The surface this binder covers is mostly helical, with a hydrophobic patch of leucine, isoleucine and methionine, an exposed tyrosine, and a scattering of lysines and arginines. It belongs to the lysozyme inhibitor LprI N-terminal domain-containing protein of Methyloceanibacter methanicus.

Target sequence: MLIVAWLLSLSVLSANADPEDGPDRLEAANKVIKKKSEELRTRCLENPDIYLPSDAPDYLQGELYERFCWCYGVNSARMGMAELIRKGADGVKSVRTADRYAHAKCYQQAVELGKQQ

Starting minibinder, 94 residues: SRRRILKILLQLLRQLEGDDDYSGVDLDDFEEFEDAEEDEEENEEERILAKMVKKLLKQAPKLSIKTVLEQLLEVYDLAQSNAPPPAAAAAAAQ

Predicted structure:
């Protein structure tokens, strides 16, 4: 049973929800998540010695490296927050796992894209 | 207000999982990846944050939606700040 179920079990559902309040708070949360994505992307761009393995292909530089970092930042931030919401307390460890997965997936995609050029 | 909290959190989750920017993110694929890493234990900082989330869960019916969202975002931010990418994932990409 997913920890998101704790959210479903918190309330007797009220028919009196105001949709206008919901979108404002959702937008604020998305803005914070977008900001975190951009922070991760910048950290990646500024630290290739940390984010590229030593055996990375030579072509992983320039625009291709920028695309890798963009992919990593977006996916790590989105997936990490999603797992925290989905799993609650159990999702805290998943934030680290999501970061590793986003890195691996985006790296694989960048490597494959470079081979096709 | 509890229904609003639930609705907003479910809407955020749906957006995070359904946004297709560069994604390629697949929750089934992630679950397989996570199972392969099952032997890693949560570290002390993660344990502290998990306790904070458990406390938040118990108090959520008494809290505003703003407070719940802010606390979850704070936990995420703290957990993310100490999560460097693993070198092993890059080696598997050959």
């Amino acid at each position: 049973m997913l920890i998101v179920a704790w959210l479903l079990s918190l309330s007797v559902l009220s028919a009196n929800a105001d949709p206008e309040d919901g979108p404002d708070r959702l937008e604020a949360a998305n803005k914070v998540i977008k900001k975190k994505s951009e922070e991760l992307r910048t950290r990646c761009l500024e630290n290739p010695d940390i984010y590229l393995p030593s055996d990375a292909p030579d072509y992983l530089q320039g625009e291709l490296y920028e695309r890798f970092c963009w992919c990593y930042g977006v996916n790590s931030a989105r997936m990490g927050m999603a797992e925290l919401i989905r799993k609650g307390a159990d999702g805290v460890k998943s934030v680290r796992t999501a970061d590793r997965y986003a890195h691996a997936k985006c790296y694989q995609q960048a490597v494959e894209l470079g081979k096709q050029q | 207000s509890r229904r609003r909290i639930l609705k907003i959190l479910l809407q955020l989750l749906r957006q995070l999982e359904g946004d297709d920017d560069y994604s390629g993110v697949d929750l089934d694929d992630f679950e397989e990846f996570e199972d392969a890493e099952e032997d890693e234990e949560e570290n002390e900082e993660e344990r502290i944050l998990a306790k904070m989330v458990k406390k938040l869960l118990k108090q959520a019916p008494k809290l505003s939606i703003k407070t719940v969202l802010e606390q979850l975002l704070e936990v995420y931010d703290l957990a993310q700040s100490n999560a460097p990418p693993p070198a092993a994932a890059a080696a598997a990409a050959q």

All the structures and binding effects here are computed, not measured.

At the outset, the binder's helix 1 lays Leu12, Leu13 and Leu16 across the target's Ile33, Met81, Ala82 and Ile85, with helix 4 alongside. Helix 2 faces the target's Thr97 and Tyr101, helix 3 its Ala89 and Val92, and helix 5 its Ala104. Each mutant is made from the working design, the best so far, and its edits are kept only if predicted binding improves.

The first mutant has arginine in place of Tyr22, leucine in place of Phe33 and alanine in place of Glu46; modelled binding drops sharply. Leu33 stays against the target's Thr97 and Tyr101 but gives up Arg100, while Ala46 cannot make the glutamate's salt bridge to target Arg96. Loop position 22 is marginal either way. The binder shifts, and either lost contact could contribute.

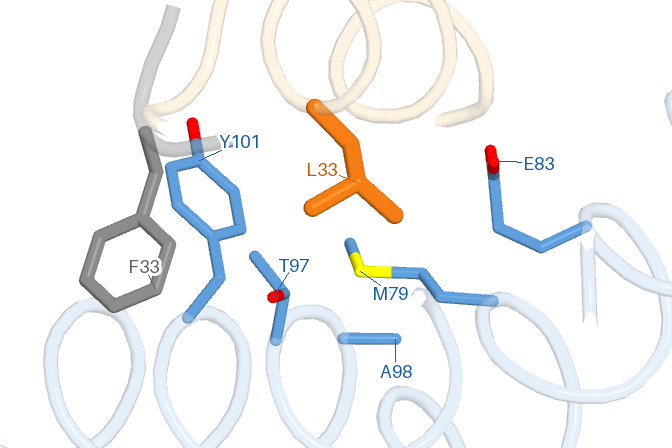
Leucine (orange) in place of Phe33 (gray), with target Met79, Glu83, Thr97, Ala98 and Tyr101 in blue and the old binder superposed on the new pose. These views use one predicted model apiece and draw its polar contacts as dashes; the text goes by what most predictions agree on, which may be fewer bonds.

With alanine in place of Arg2, arginine in place of Leu6 and alanine in place of Phe33, predicted binding deteriorates. Of the ring's target partners, Ala33 retains only Tyr101. Position 2 stays out of contact, and Arg6 gains a hydrogen bond to the backbone of target Arg86, apparently too little to pay for the missing ring.

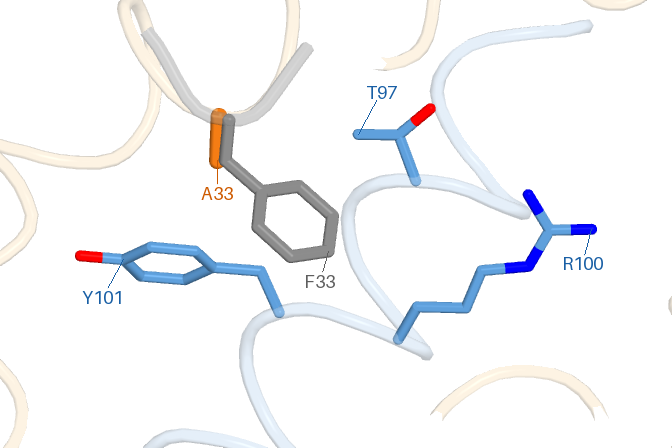
Alanine in place of Phe33, beside target Thr97, Arg100 and Tyr101.

Asparagine in place of Leu16 and serine in place of Tyr76 bring a decline in computed affinity. Both original side chains lie against the target's Met81, from helices 1 and 4. In the shifted complex Asn16 meets target Asn30 instead, and Ser76 only grazes the surface the tyrosine covered. Small polar groups probably cover this patch poorly, though I cannot divide the blame between them.

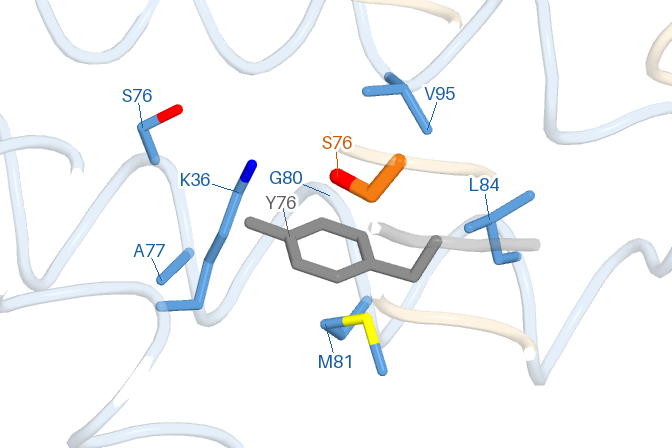
Serine in place of Tyr76, near target Lys36, Met81, Leu84 and Val95.

Once arginine stands in place of Leu6 and aspartate in place of Val75, the modelled interaction is badly undermined. Arg6 now merely brushes the target around Arg86. Val75, on helix 4, rests on target Leu84, whereas the aspartate finds no lasting partner. A carboxylate is plausibly unwelcome in such nonpolar surroundings.

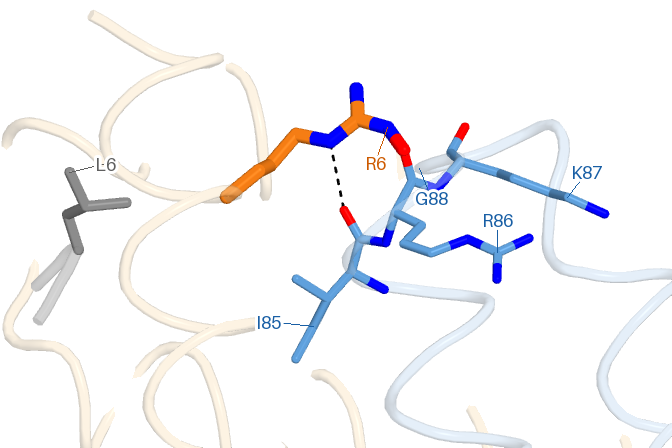
Arginine in place of Leu6, near target Ile85, Arg86, Lys87 and Gly88.

Compared with the working design, the mutant carrying glutamine in place of Phe30 and tyrosine in place of Pro85 shows a predicted loss of affinity. Gln30 abandons the ring's seat among target Met79, Thr97, Ala98 and Tyr101. Tyr85, in the loop after helix 4, gains much over the proline, lying against target Ile50, Tyr51, Arg100 and His103 and hydrogen bonding to Asp99. The binder moves, however, and this richer local packing does not make a better complex.

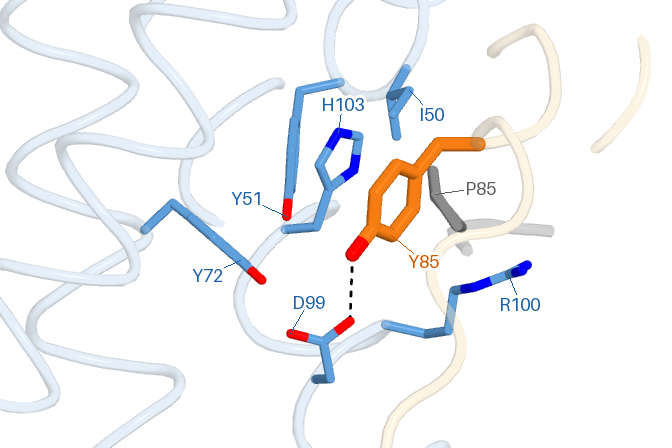
Tyrosine in place of Pro85, among target Ile50, Tyr51, Asp99, Arg100 and His103.

The mutant with serine in place of Asp21, aspartate in place of Phe33 and valine in place of Gln80 is severely impaired in computed binding. Asp33 trades aromatic packing for a salt bridge to target Arg100, and Val80 still touches target Asp99 but cannot hydrogen bond through its side chain. Ser21 picks up a backbone hydrogen bond with target Lys105 as the binder shifts. I suspect the ion pair is a poor substitute for the ring.

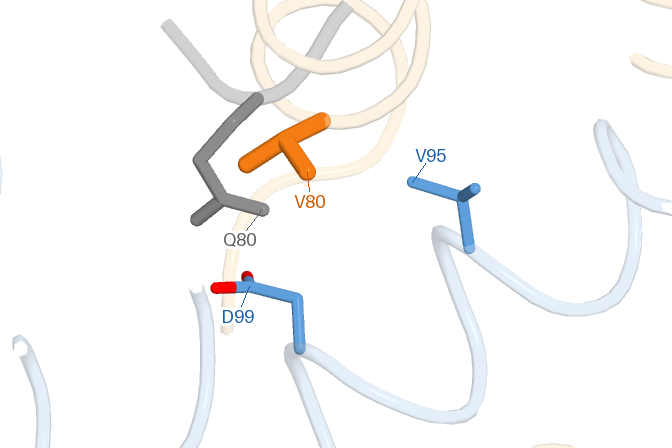
Valine in place of Gln80, beside target Val95 and Asp99.

Next come isoleucine in place of Gln15 and isoleucine in place of Phe30; modelled binding holds about steady. Position 15 loses its hydrogen bond to target Asn30, and Ile30 leaves the phenylalanine's seat. The binder resettles with its Phe33 against target Met79 and Glu83, former partners of Phe30, which may be why the loss is absorbed. Neither edit is kept.

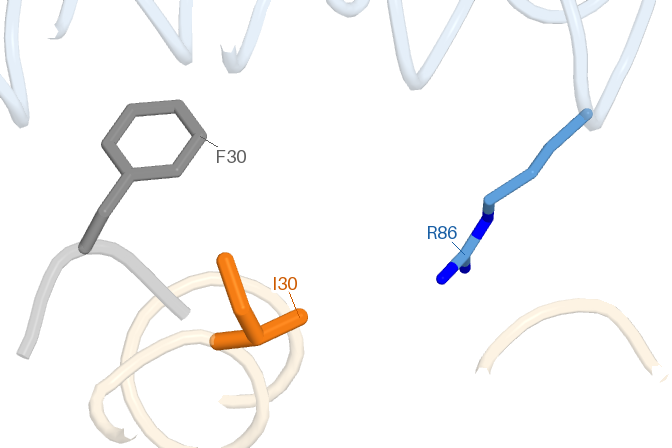
Isoleucine in place of Phe30, near target Arg86.

With isoleucine in place of Val75, glycine in place of Ala79 and isoleucine in place of Pro84, predicted binding deteriorates greatly. Val75 and Ala79 ordinarily rest on target Leu84 and Val95, but this mutant cannot be placed reliably, so there are no new contacts to read. Glycine might loosen the end of helix 4, though that is conjecture.

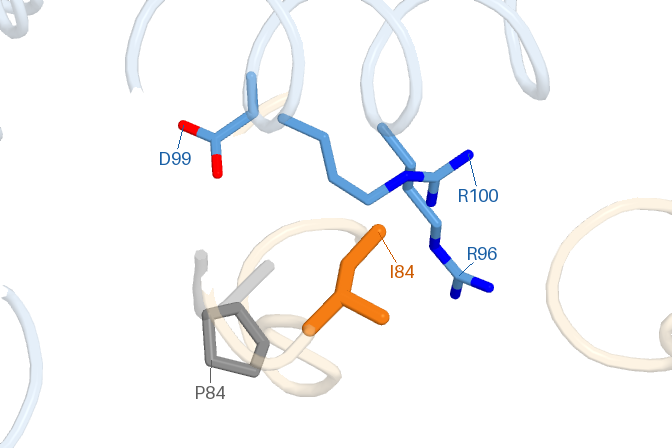
Isoleucine in place of Pro84, with target Arg96, Asp99 and Arg100.

Valine in place of Phe33 and tryptophan in place of Ala50 give a steep decline in computed affinity. Again no trustworthy arrangement emerges. Ala50 sits where helix 3 meets target Ala89, so an indole may simply not fit, but the simultaneous loss of the binder's Phe33 ring prevents a clean attribution.

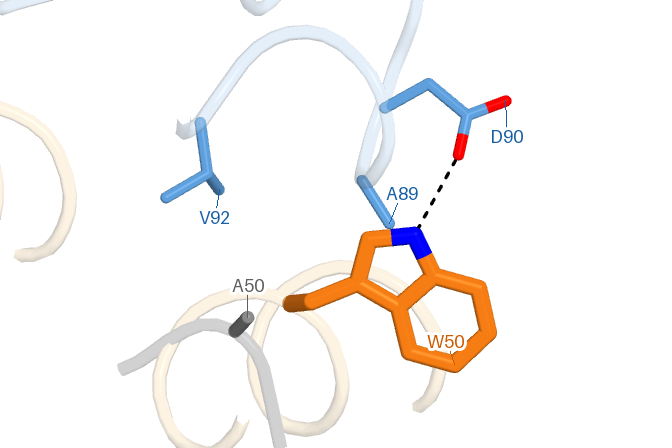
Tryptophan in place of Ala50, with target Ala89, Asp90 and Val92.

Once glutamine is in place of Arg4 and tryptophan in place of Glu34, the predicted interaction is essentially preserved. Position 4 scarcely reaches the target to begin with. Glu34 has mixed surroundings: a salt bridge to target Lys87 and a hydrogen bond to Ser94, but also the like charge of Glu83. Trp34 lies against that target glutamate, so lost attraction and relieved repulsion may cancel. The starting sequence remains the working design.

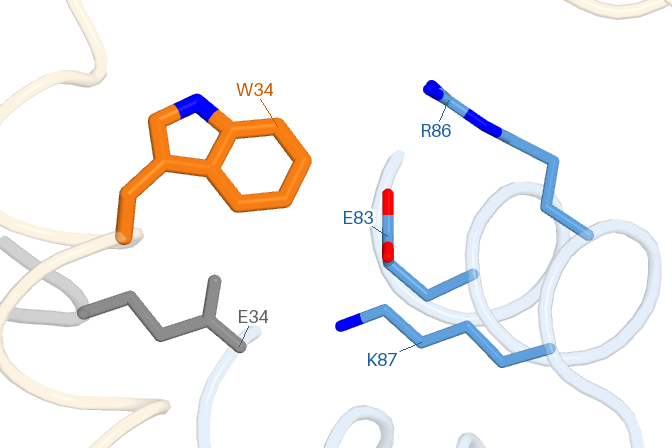
Tryptophan in place of Glu34, near target Glu83, Arg86 and Lys87.

Against the working design, the mutant with phenylalanine in place of Leu73 and isoleucine in place of Ala92 shows a predicted gain in affinity. Leu73, on helix 4, touches target Ala29, Val32 and Met81. As the binder shifts, the ring releases Ala29 and adds the target's Ile33, Lys36 and Ala77. Ile92 makes no lasting contact, so fuller coverage of the hydrophobic patch by Phe73 is the likelier cause, although it is not tested alone. Both edits enter the working design.

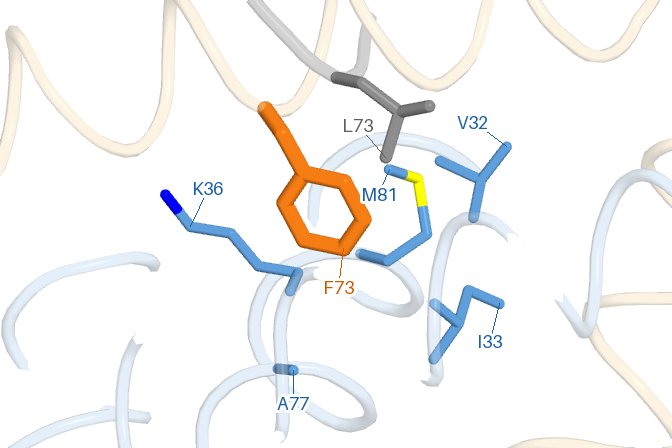
Phenylalanine in place of Leu73, among target Val32, Ile33, Lys36, Ala77 and Met81.

The mutant with threonine in place of Val25, tryptophan in place of Glu74 and methionine in place of Asn82 is greatly impaired in modelled binding. Val25, in the loop after helix 1, now nestles against target Cys71, Lys105 and Gln109; threonine exchanges this for a hydrogen bond to target Asn75, and the binder's Leu27 comes away from target Met79 and Tyr101. Position 74 keeps its contact with target Trp6, and Met82 has no steady partner. A disturbed loop is my best guess.

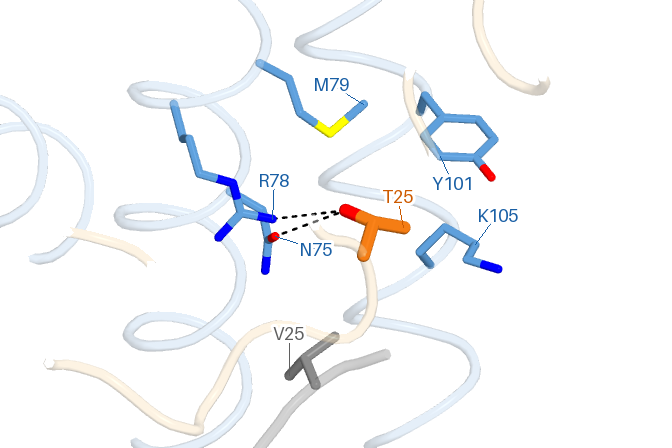
Threonine in place of Val25, near target Asn75, Met79, Tyr101 and Lys105.

Now take methionine in place of Glu37, glutamine in place of Leu49 and glutamine in place of Leu57; computed binding holds roughly level. Met37 forfeits a salt bridge to target Arg100 and a hydrogen bond to Thr97, while Gln49 still covers target Val92 and Gln57 reaches target Trp6. The salt bridge seems either dispensable or compensated. These edits are not carried forward.

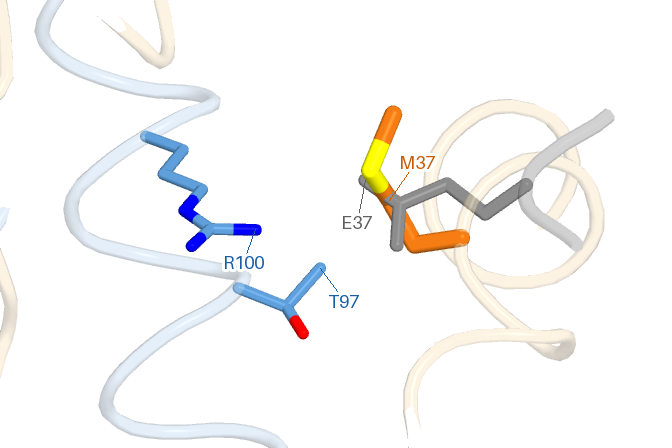
Methionine in place of Glu37, beside target Thr97 and Arg100.

With glutamine in place of Asp19, proline in place of Asp29 and methionine in place of Leu56, predicted binding weakens. Asp29, just before helix 2, hydrogen bonds to target Tyr101 and pairs with Lys105. The proline side chain can do neither and lands on target Arg78 and Met79. Gln19 and Met56 also lose their target partners, Arg78 and Trp6, so the damage may be shared.

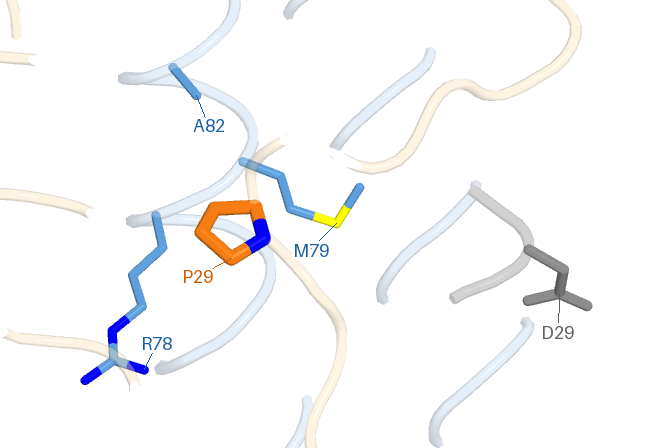
Proline in place of Asp29, near target Arg78, Met79 and Ala82.

Leucine in place of Asp29, isoleucine in place of Leu63 and tyrosine in place of Glu70 produce a decline in expected affinity. Leu29 touches target Asn75 and Lys105 but offers the lysine no countercharge. Ile63 lets go of target Leu13, and position 70 moves from target Val32 to Ala28. In the shift, the binder's Leu12 also leaves target Ile33 and Ile85, which may add to the cost.

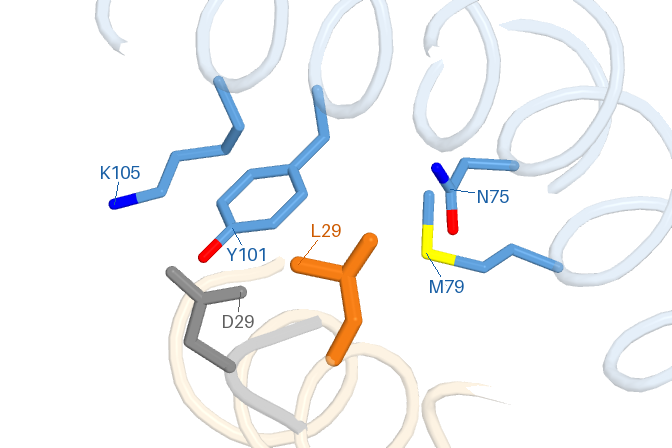
Leucine in place of Asp29, near target Asn75, Met79, Tyr101 and Lys105.

Once methionine is in place of Leu57, lysine in place of Ala87 and leucine in place of Ala93, the modelled interaction is strengthened. On helix 5, Lys87 exchanges a main-chain hydrogen bond with target Ile50 for packing against Pro53, and Leu93 extends the alanine's contact with target Ala104 to Lys105. Met57 has no steady partner. Longer side chains may seat this alanine-rich helix better, though no edit is isolated. All three join the working design.

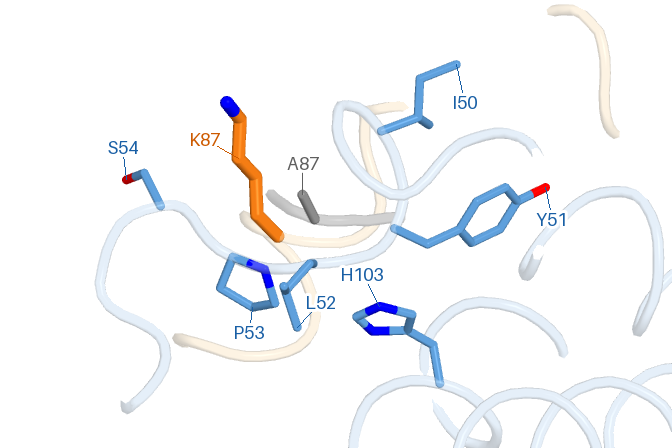
Lysine in place of Ala87, near target Ile50, Tyr51, Pro53 and His103.

Relative to that design, the mutant carrying serine in place of Asp20, arginine in place of Gln80 and leucine in place of Pro86 shows no real change in predicted affinity. Arg80 stays on target Asp99 and adds a hydrogen bond to Tyr72, but approaches the positive charge of target Arg43. Leu86 keeps target Tyr51 and loses His103, while position 20 stays clear. Gains and losses appear to balance, and the edits are dropped.

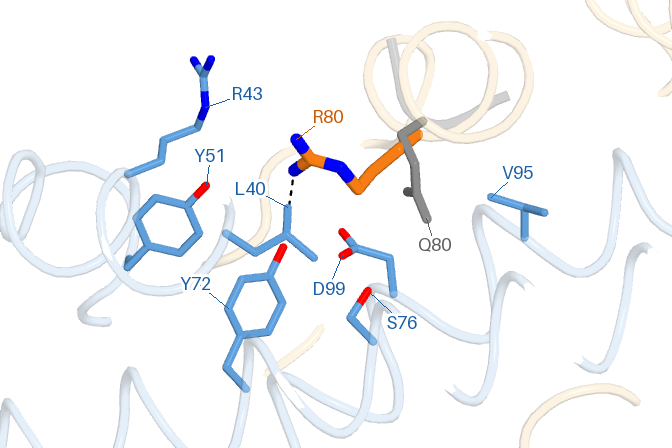
Arginine in place of Gln80, among target Leu40, Arg43, Tyr72 and Asp99.

The mutant with phenylalanine in place of Leu56 and glutamate in place of Ala83 is heavily impaired in computed binding. The local contacts do not explain it: from positions that scarcely engaged the target, Phe56 reaches its Leu10 and Glu83 forms salt bridges with its Arg96 and Arg100. The cost may lie in the accompanying shift, which takes the binder's Leu12 and Leu13 off target Ile85 and puts other leucines there.

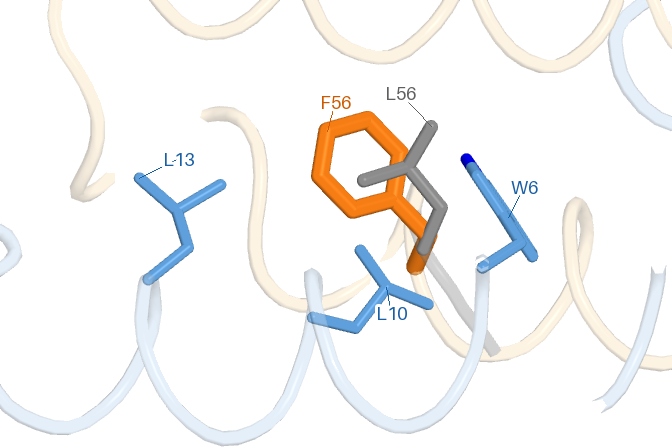
Phenylalanine in place of Leu56, near target Trp6, Leu10 and Leu13.

The best design overall therefore carries Met57, Phe73, Lys87, Ile92 and Leu93. It is predicted to bind far better than the start, with a confidently modelled interface.

Final sequence: SRRRILKILLQLLRQLEGDDDYSGVDLDDFEEFEDAEEDEEENEEERILAKMVKKLMKQAPKLSIKTVLEQLFEVYDLAQSNAPPPKAAAAILQ

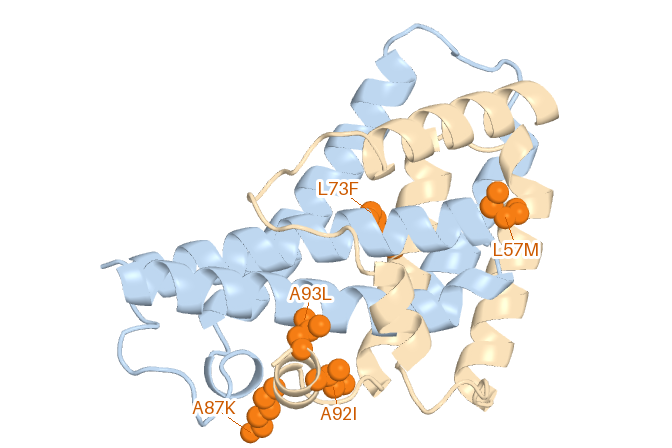
The whole final complex, with the target pale blue, the binder pale orange and side chains that differ from the start as orange spheres.

The predictions favor generous nonpolar coverage of the target's patch around Ile33, Met81 and Ile85: leucines at binder positions 12, 13 and 16, and aromatic rings at 73 and 76. Against target Thr97 and Tyr101 they favor keeping Phe33, since every mutant replacing it fares worse, though always with other edits aboard. In the preceding binder loop they prefer a nonpolar Val25 and an acidic Asp29 near target Lys105, and on helix 5, longer side chains at 87 and 93 that reach target Pro53 and Lys105.

The binder's Gln15, Glu34 and Glu37 look more negotiable. The predictions discourage small polar residues on the hydrophobic patch and, less certainly, changes at binder Val75, glycine at 79 or bulk at 50. They also give little reason to chase new salt bridges to the target's arginines when existing packing is lost in the bargain.